Student: The target is thioredoxin reductase from Microsporidia: MRNVVILGQGPGAYMCGIYAHTANLSPIIIKACKKSMTDFSGSEKVVGVKGIQSPEELVGLVERQSKNMGIEVREEEILNISKKQNHFEIETNTGTHETRSLVIDSKDLEKKYRPLLGGRGVFYVSDKAPYREAIILASAGCKVSFDVKEFIDAINQ

The starting design is a 65-residue minibinder: SRKEKQKKAVDLLLKLAIELFELKPKGDEDSKEKIKEVMKKIPKLRNMLFGDKGIFEILKEEDID

Predicted structure:
Amino acid sequence: MRNVVILGQGPGAYMCGIYAHTANLSPIIIKACKKSMTDFSGSEKVVGVKGIQSPEELVGLVERQSKNMGIEVREEEILNISKKQNHFEIETNTGTHETRSLVIDSKDLEKKYRPLLGGRGVFYVSDKAPYREAIILASAGCKVSFDVKEFIDAINQ
Amino acid sequence: SRKEKQKKAVDLLLKLAIELFELKPKGDEDSKEKIKEVMKKIPKLRNMLFGDKGIFEILKEEDID
């Protein structure tokens, strides 16, 4: 049973993972999209990040930082997500993950699962990010991690 | 507290990033001047969030207050 599973491969997913990790939540990031970086394309420029020329370079930086911190980053295909009484089950092509909370930073997964999972224990980066721009998504991912920490702390009380 | 300062820094960065995204397609002189002010703040906040020392030890009070 995990505290949080993060589904996505954009800057919101990785920043959520980094912040959740520093909050001692032991996150796992599942790169849930087989397709490219098109899931965030509001801007080709990365705002205010020197030495980074594209959103793809920013994502590469935060992915590397996540792995260097010891965050588990897995590349798996999501087959199904189901809500159980007190947790979520995520079926992938390599097995099943069980988690108390779930973060989604993927347009396709959000469209499919938001109507199915209810509102408790599932968090969407898009709820904090009005545009799919790389820094906006990264910052939104950080904010989502604060909500996850609050939720897990409340469960553990 | 340090956690509250970190949350304020994330909130400010998100606000500024949204503001910049909305200003760039405009072309008037007021928008161009506002972009200059926003661009002064973003690099410091970005370095605090993405820097080598990690995300939550790098807040400067002058950048937040």

How does it sit?

Tutor: Every structure and effect here comes from prediction, not measurement. The binder's first helix lays V10, L13, L14, A17, I18 and F21 along a target surface that includes Y131, I135, I136 and F146, while binder D11 forms a salt bridge with target K143. The second helix meets the target's V47–K50 loop, and binder I55 reaches target M15 and I18.

Student: Assume F21W/I42Q were introduced. Is binding predicted to drop?

Tutor: Yes, it's predicted to drop. Binder W21 keeps phenylalanine's contacts with target Y131, E133 and I136, but polar Q42 gives up isoleucine's packing on target V47 and G48. Either that loss or the bulkier ring could be responsible.

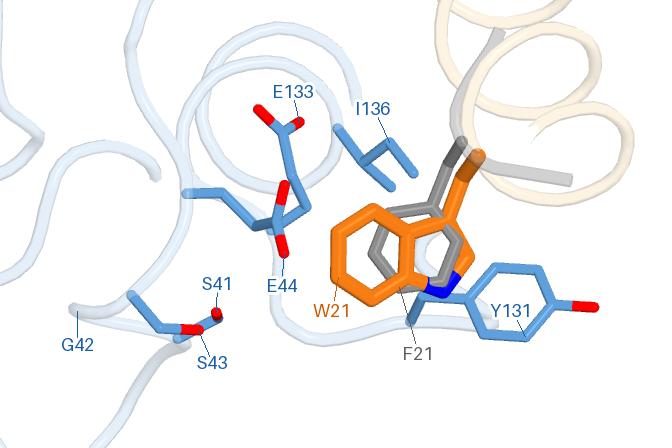
F21W beside target Y131, E133 and I136, with the old side chain gray, the new one orange and target residues blue. Throughout, dashed lines are the polar contacts of just the one model drawn; a bond that most other predictions lack is treated as absent in the text.

Student: Would you expect F56L/L59E to help the binder engage?

Tutor: No, predicted engagement is about the same. Neither position held a steady contact before. Now binder L56 meets target V49 and binder M39 meets target V47, without evident benefit, while E59 finds no partner.

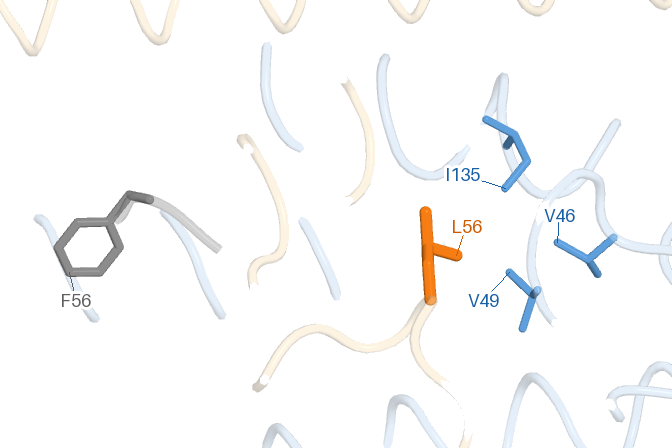
F56L near target V46, V49 and I135, with the old binder laid onto the new pose.

Student: Summarise the binding consequence of K3W/K24Y.

Tutor: Greatly reduced predicted binding. Binder position 3, previously free, now lies against target A23, F146 and K149. Position 24 goes from grazing target K45 to resting on K45 and V47. Binder F50 loses target I135, but the contacts hardly explain so large a fall.

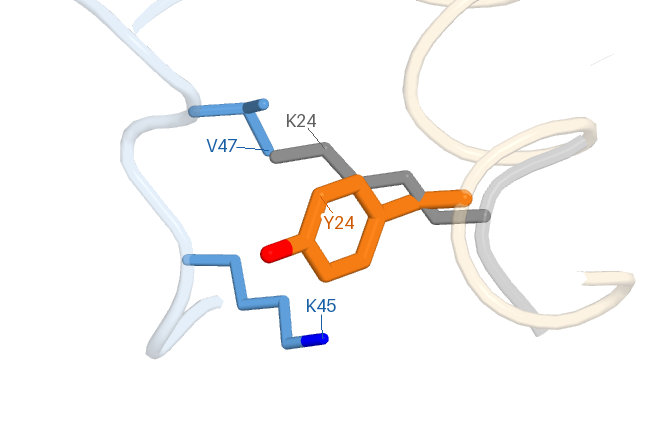
K24Y beside target K45 and V47.

Student: Is M39I/P43I going to bind worse?

Tutor: Yes, far worse in the prediction. Neither original residue had a steady contact, and binder I39 only brushes target V47. The pose shifts, however, parting binder V10 from target Y19 and binder L13 from target I135. Altering the second helix may disturb how the first sits.

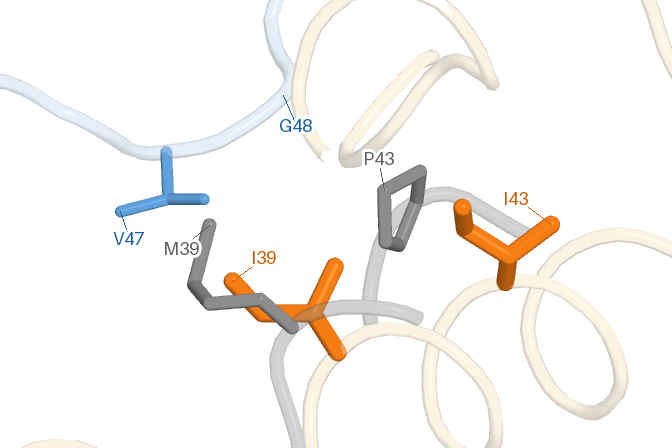
M39I/P43I near target V47 and G48.

Student: Suppose F21D/R46M were introduced. Does predicted binding drop?

Tutor: Yes, it's predicted to drop sharply. Binder F21 lay against target Y131, E133 and I136, and binder R46 against target G48, V49 and K50. The variant cannot be placed reliably. Trading a ring for a negative charge near target E133 is plausibly costly, though neither change is isolated.

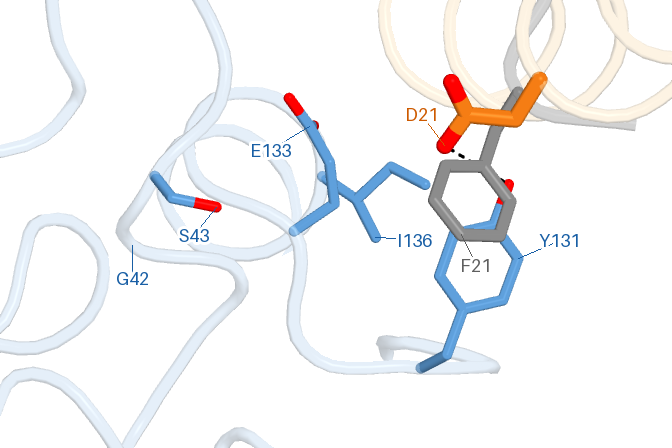
F21D beside target Y131, E133 and I136.

Student: Would you expect D11G/R46L to help?

Tutor: No, it's expected to hinder engagement severely, and no dependable pose emerges. Glycine removes the salt bridge to target K143 and tends to loosen helices, while leucine shortens the side chain facing the target loop. This step alone can't divide the blame.

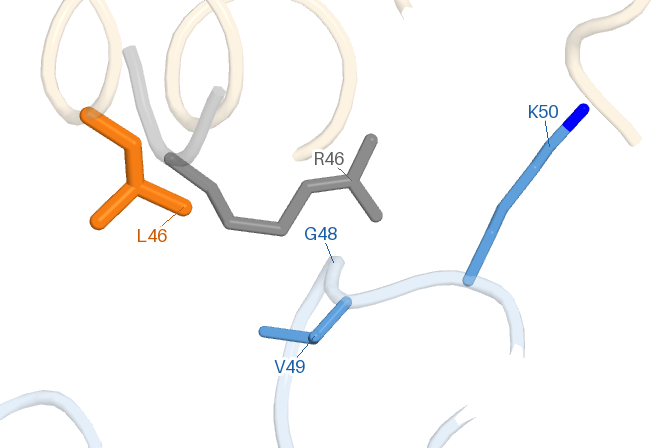
R46L near target G48, V49 and K50, with the variant laid onto the earlier design's pose.

Student: Sum up what R46L/L59E does to binding.

Tutor: Enhanced predicted binding, so it replaces the start as the running best. Binder L46 keeps only target G48 of arginine's partners. In a shifted pose, formerly idle position 59 forms a salt bridge with target K45 and a backbone hydrogen bond with target G48, and packs along G48–K50.

Both changes appeared earlier in other pairs without gain, so they may depend on each other. The previous step's collapse now points more towards D11G.

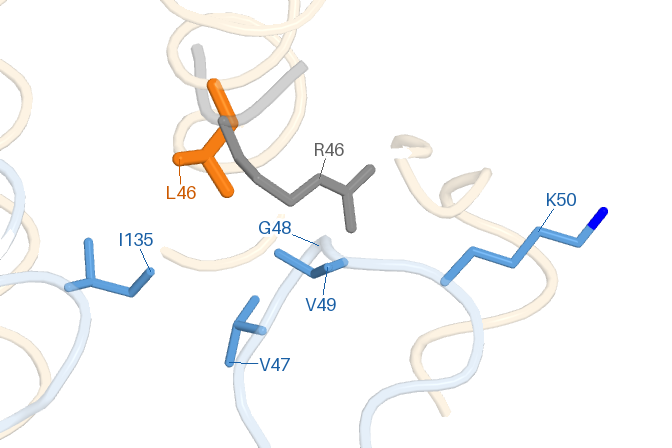
R46L beside target V47, G48, V49, K50 and I135.

Student: On that design, is K24Y/I35R going to bind worse?

Tutor: Yes, it's predicted to be worse. Neither position steadily touches the target before or after, so the contacts offer no explanation.

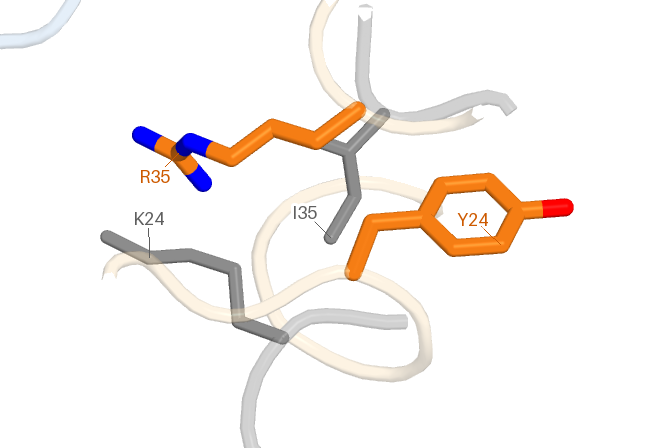
K24Y/I35R, with the old binder laid onto the new pose and no target residue close enough to draw.

Student: Assume L13H/E59H were made. Is binding predicted to fall?

Tutor: Yes, predicted to fall. Binder H13 swaps packing on target I135 for a hydrogen bond to target S139. Binder H59 retains only target K50, losing the salt bridge and backbone bond. Probably one new hydrogen bond can't repay those combined losses.

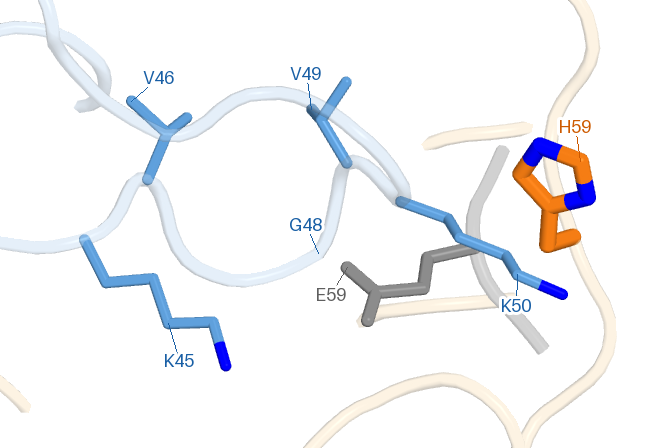
E59H beside target K45, G48, V49 and K50.

Student: Should A17Y/F21M help the binder engage?

Tutor: No, predicted engagement suffers greatly, and the pose becomes uncertain. Little A17 fitted against target I135 and I136, where tyrosine may be too large. Methionine also removes the binder's ring beside target Y131, so either change could matter.

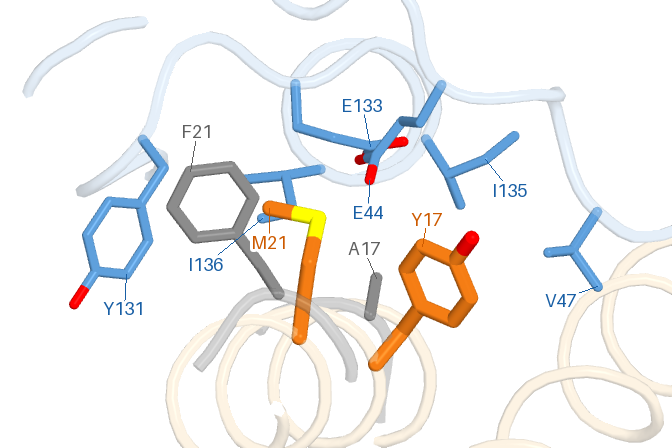
A17Y/F21M near target Y131, E133, I135 and I136, with the variant laid onto the earlier design's pose.

Student: What is the binding consequence of K53N/I55V?

Tutor: Essentially unaltered predicted binding. Binder N53 lets go of target Y19 but keeps the backbone hydrogen bond to target Q65. The smaller V55 loses target M15 and I18 while holding V62 and Q65. That trimming seems tolerated, but isn't carried forward.

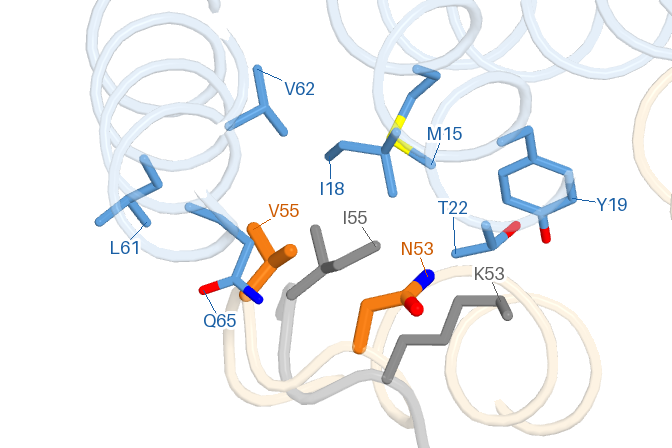
K53N/I55V near target M15, I18, Y19, V62 and Q65.

Student: Is P43I/I58V going to bind worse?

Tutor: No, it's predicted to bind better, and becomes the running best. Binder I43 grazes target G48, where proline had no steady contact, and V58 skims target G48 and K50 as isoleucine did. Elsewhere, binder Q6 gains target F146 and binder L13 gains target S139. Removing proline may steady the helix, but P43I fared badly alongside M39I, so any benefit depends on context.

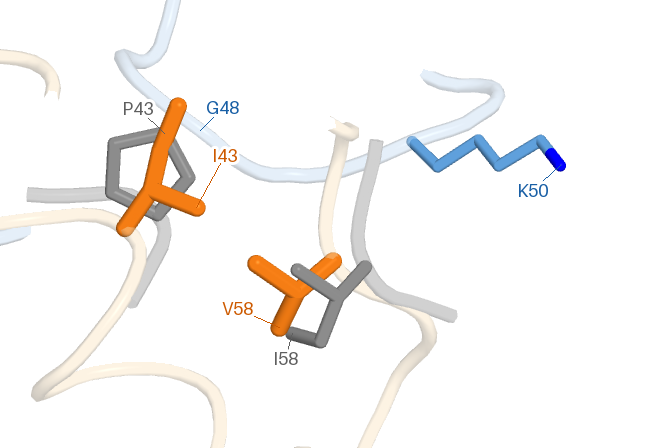
P43I/I58V beside target G48 and K50.

Student: Suppose Q6F/V58S were added. Is a drop predicted?

Tutor: Yes, a large drop is predicted. Binder F6 loses glutamine's contacts with target Y19 and F146, and S58 loses valine's light touch on the target loop. Binder F56 also leaves target V62. Aromatic neighbours evidently don't guarantee a new ring a place.

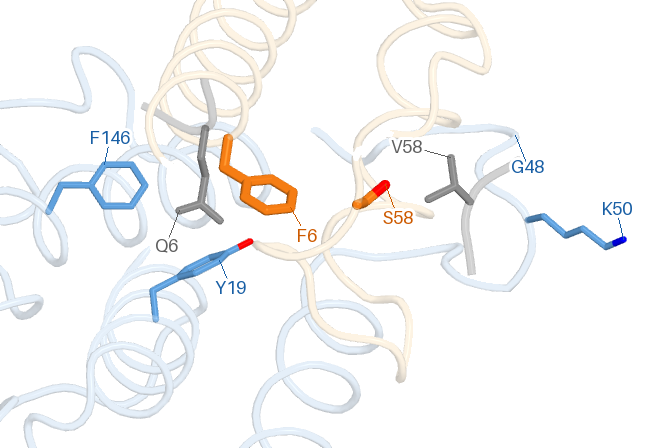
Q6F/V58S with target Y19, F146, G48 and K50.

Student: Would you expect F56L/E59Y to help?

Tutor: No, it's expected to hinder engagement. Binder L56 keeps target V49 and L58 and exchanges V62 for L61. Binder Y59 preserves the backbone bond to target G48 but brings no negative charge to the nearby lysines. F56L was in a neutral pair earlier, which tentatively implicates the lost charge.

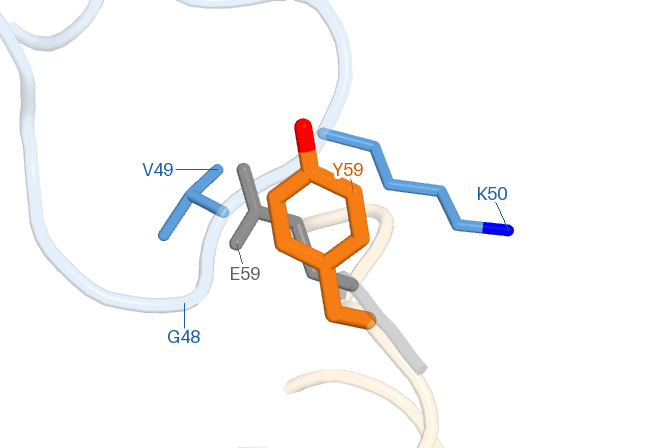
E59Y beside target G48, V49 and K50.

Student: Summarise the effect of Q6R/K24R on binding.

Tutor: Little predicted difference, so the running best stands. Binder R6 lies against target Y19 and F146 as glutamine did. Position 24 stays positive and peripheral, now brushing target K45 as well as V47.

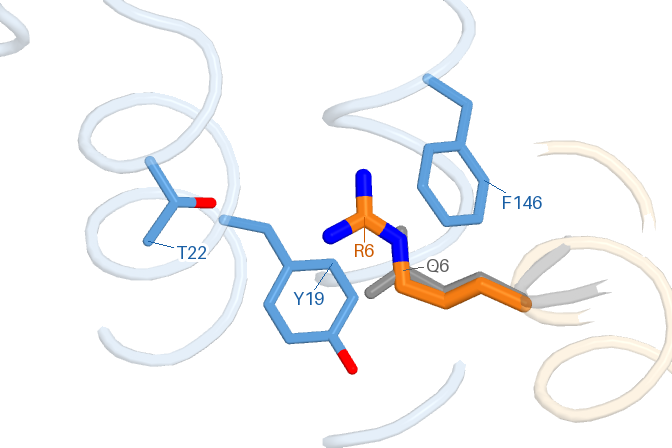
Q6R beside target Y19, T22 and F146.

Student: Will I42M/I55T bind worse?

Tutor: Yes, worse as modelled. Binder position 42 moves from skimming target V47 to packing on target I135, but T55 loses isoleucine's hold on target M15, I18 and Q65. Threonine may be too polar for that patch, where similarly sized valine was tolerated. The previously gained contacts of binder Q6 and L13 also disappear.

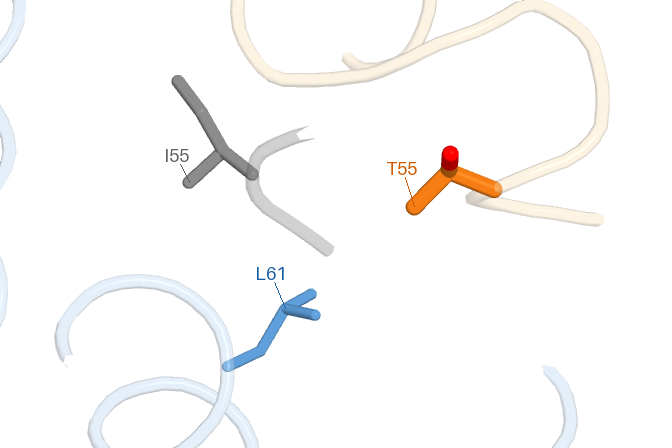
I55T near target L61, with the old binder laid onto the new pose.

Student: Assume Q6K/P25L were introduced. Is binding predicted to drop?

Tutor: No, it's predicted to rise, giving a new running best. Binder K6 keeps target Y19 and F146, L25 just reaches target Y131 where proline had no steady contact, and I43 settles onto target G48. Lysine's long hydrocarbon stem suits aromatic faces, and replacing proline may favor the helix, but neither change can take sole credit.

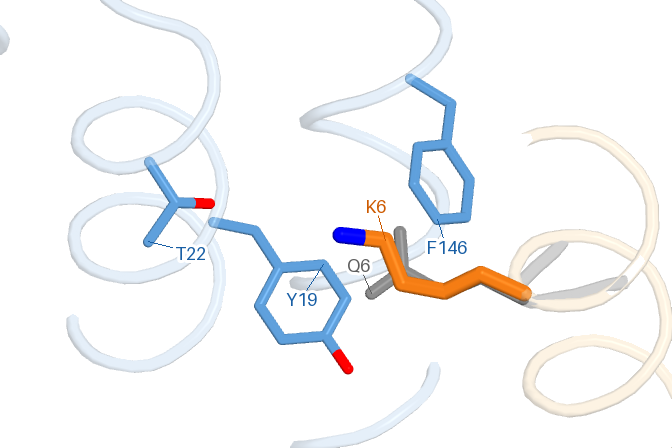
Q6K beside target Y19, T22 and F146.

Student: Would you expect K3W/V10N to help engagement?

Tutor: No, it's predicted to hinder it. Binder position 3 goes from grazing target K149 to covering A23, F146 and K149. Binder N10 hydrogen-bonds to target S139 but loses valine's packing on target C142 and K143, and binder L14 and A17 each lose a contact. Nonpolar packing may be worth more here, though K3W could share the blame.

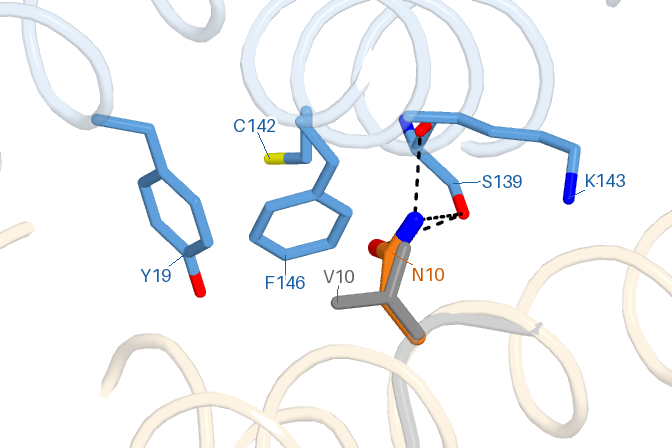
V10N among target Y19, S139, C142, K143 and F146.

Student: Which design comes out best overall?

Tutor: The one carrying Q6K/P25L/P43I/R46L/I58V/L59E, with a confidently modelled interface and far better predicted binding than the start: SRKEKKKKAVDLLLKLAIELFELKLKGDEDSKEKIKEVMKKIIKLLNMLFGDKGIFEVEKEEDID

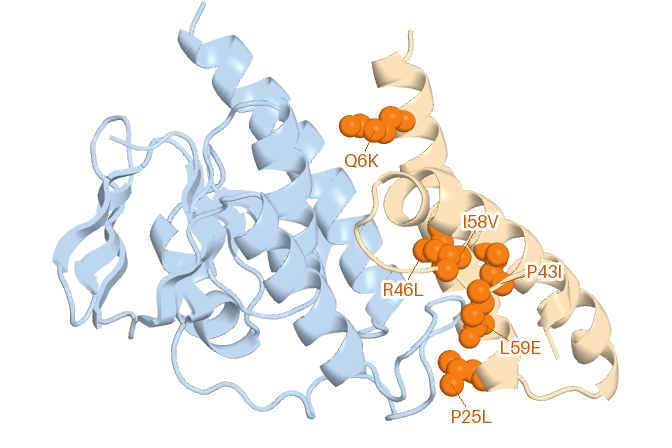
The final complex, with the target pale blue, the binder pale orange and side chains that differ from the start as orange spheres.

Student: So what does this target want from a binder?

Tutor: The predictions favor a nonpolar face on the binder's first helix: V10, L13, L14 and I18, with a small residue at 17 and phenylalanine at 21. Acidic D11 and E22 flank it, pairing with target K143 and Y131. At binder position 6, a long, flexible side chain suits target Y19 and F146.

They also favor leucine at binder 46 together with glutamate at 59, which reaches target K45 while the backbones of binder E57 and E59 bond to target K50 and G48. Hydrophobic binder F50, I55 and F56 cover the region around target M15 and V62. The binder's helical prolines at 25 and 43 give way to aliphatic residues.

They disfavor polar replacements at binder 10, 13, 55 and 58, bulk at 17, phenylalanine at 6, and losing the ring at 21 or the acids at 11 and 59. Since the changes came in pairs, each of those warnings is an inference.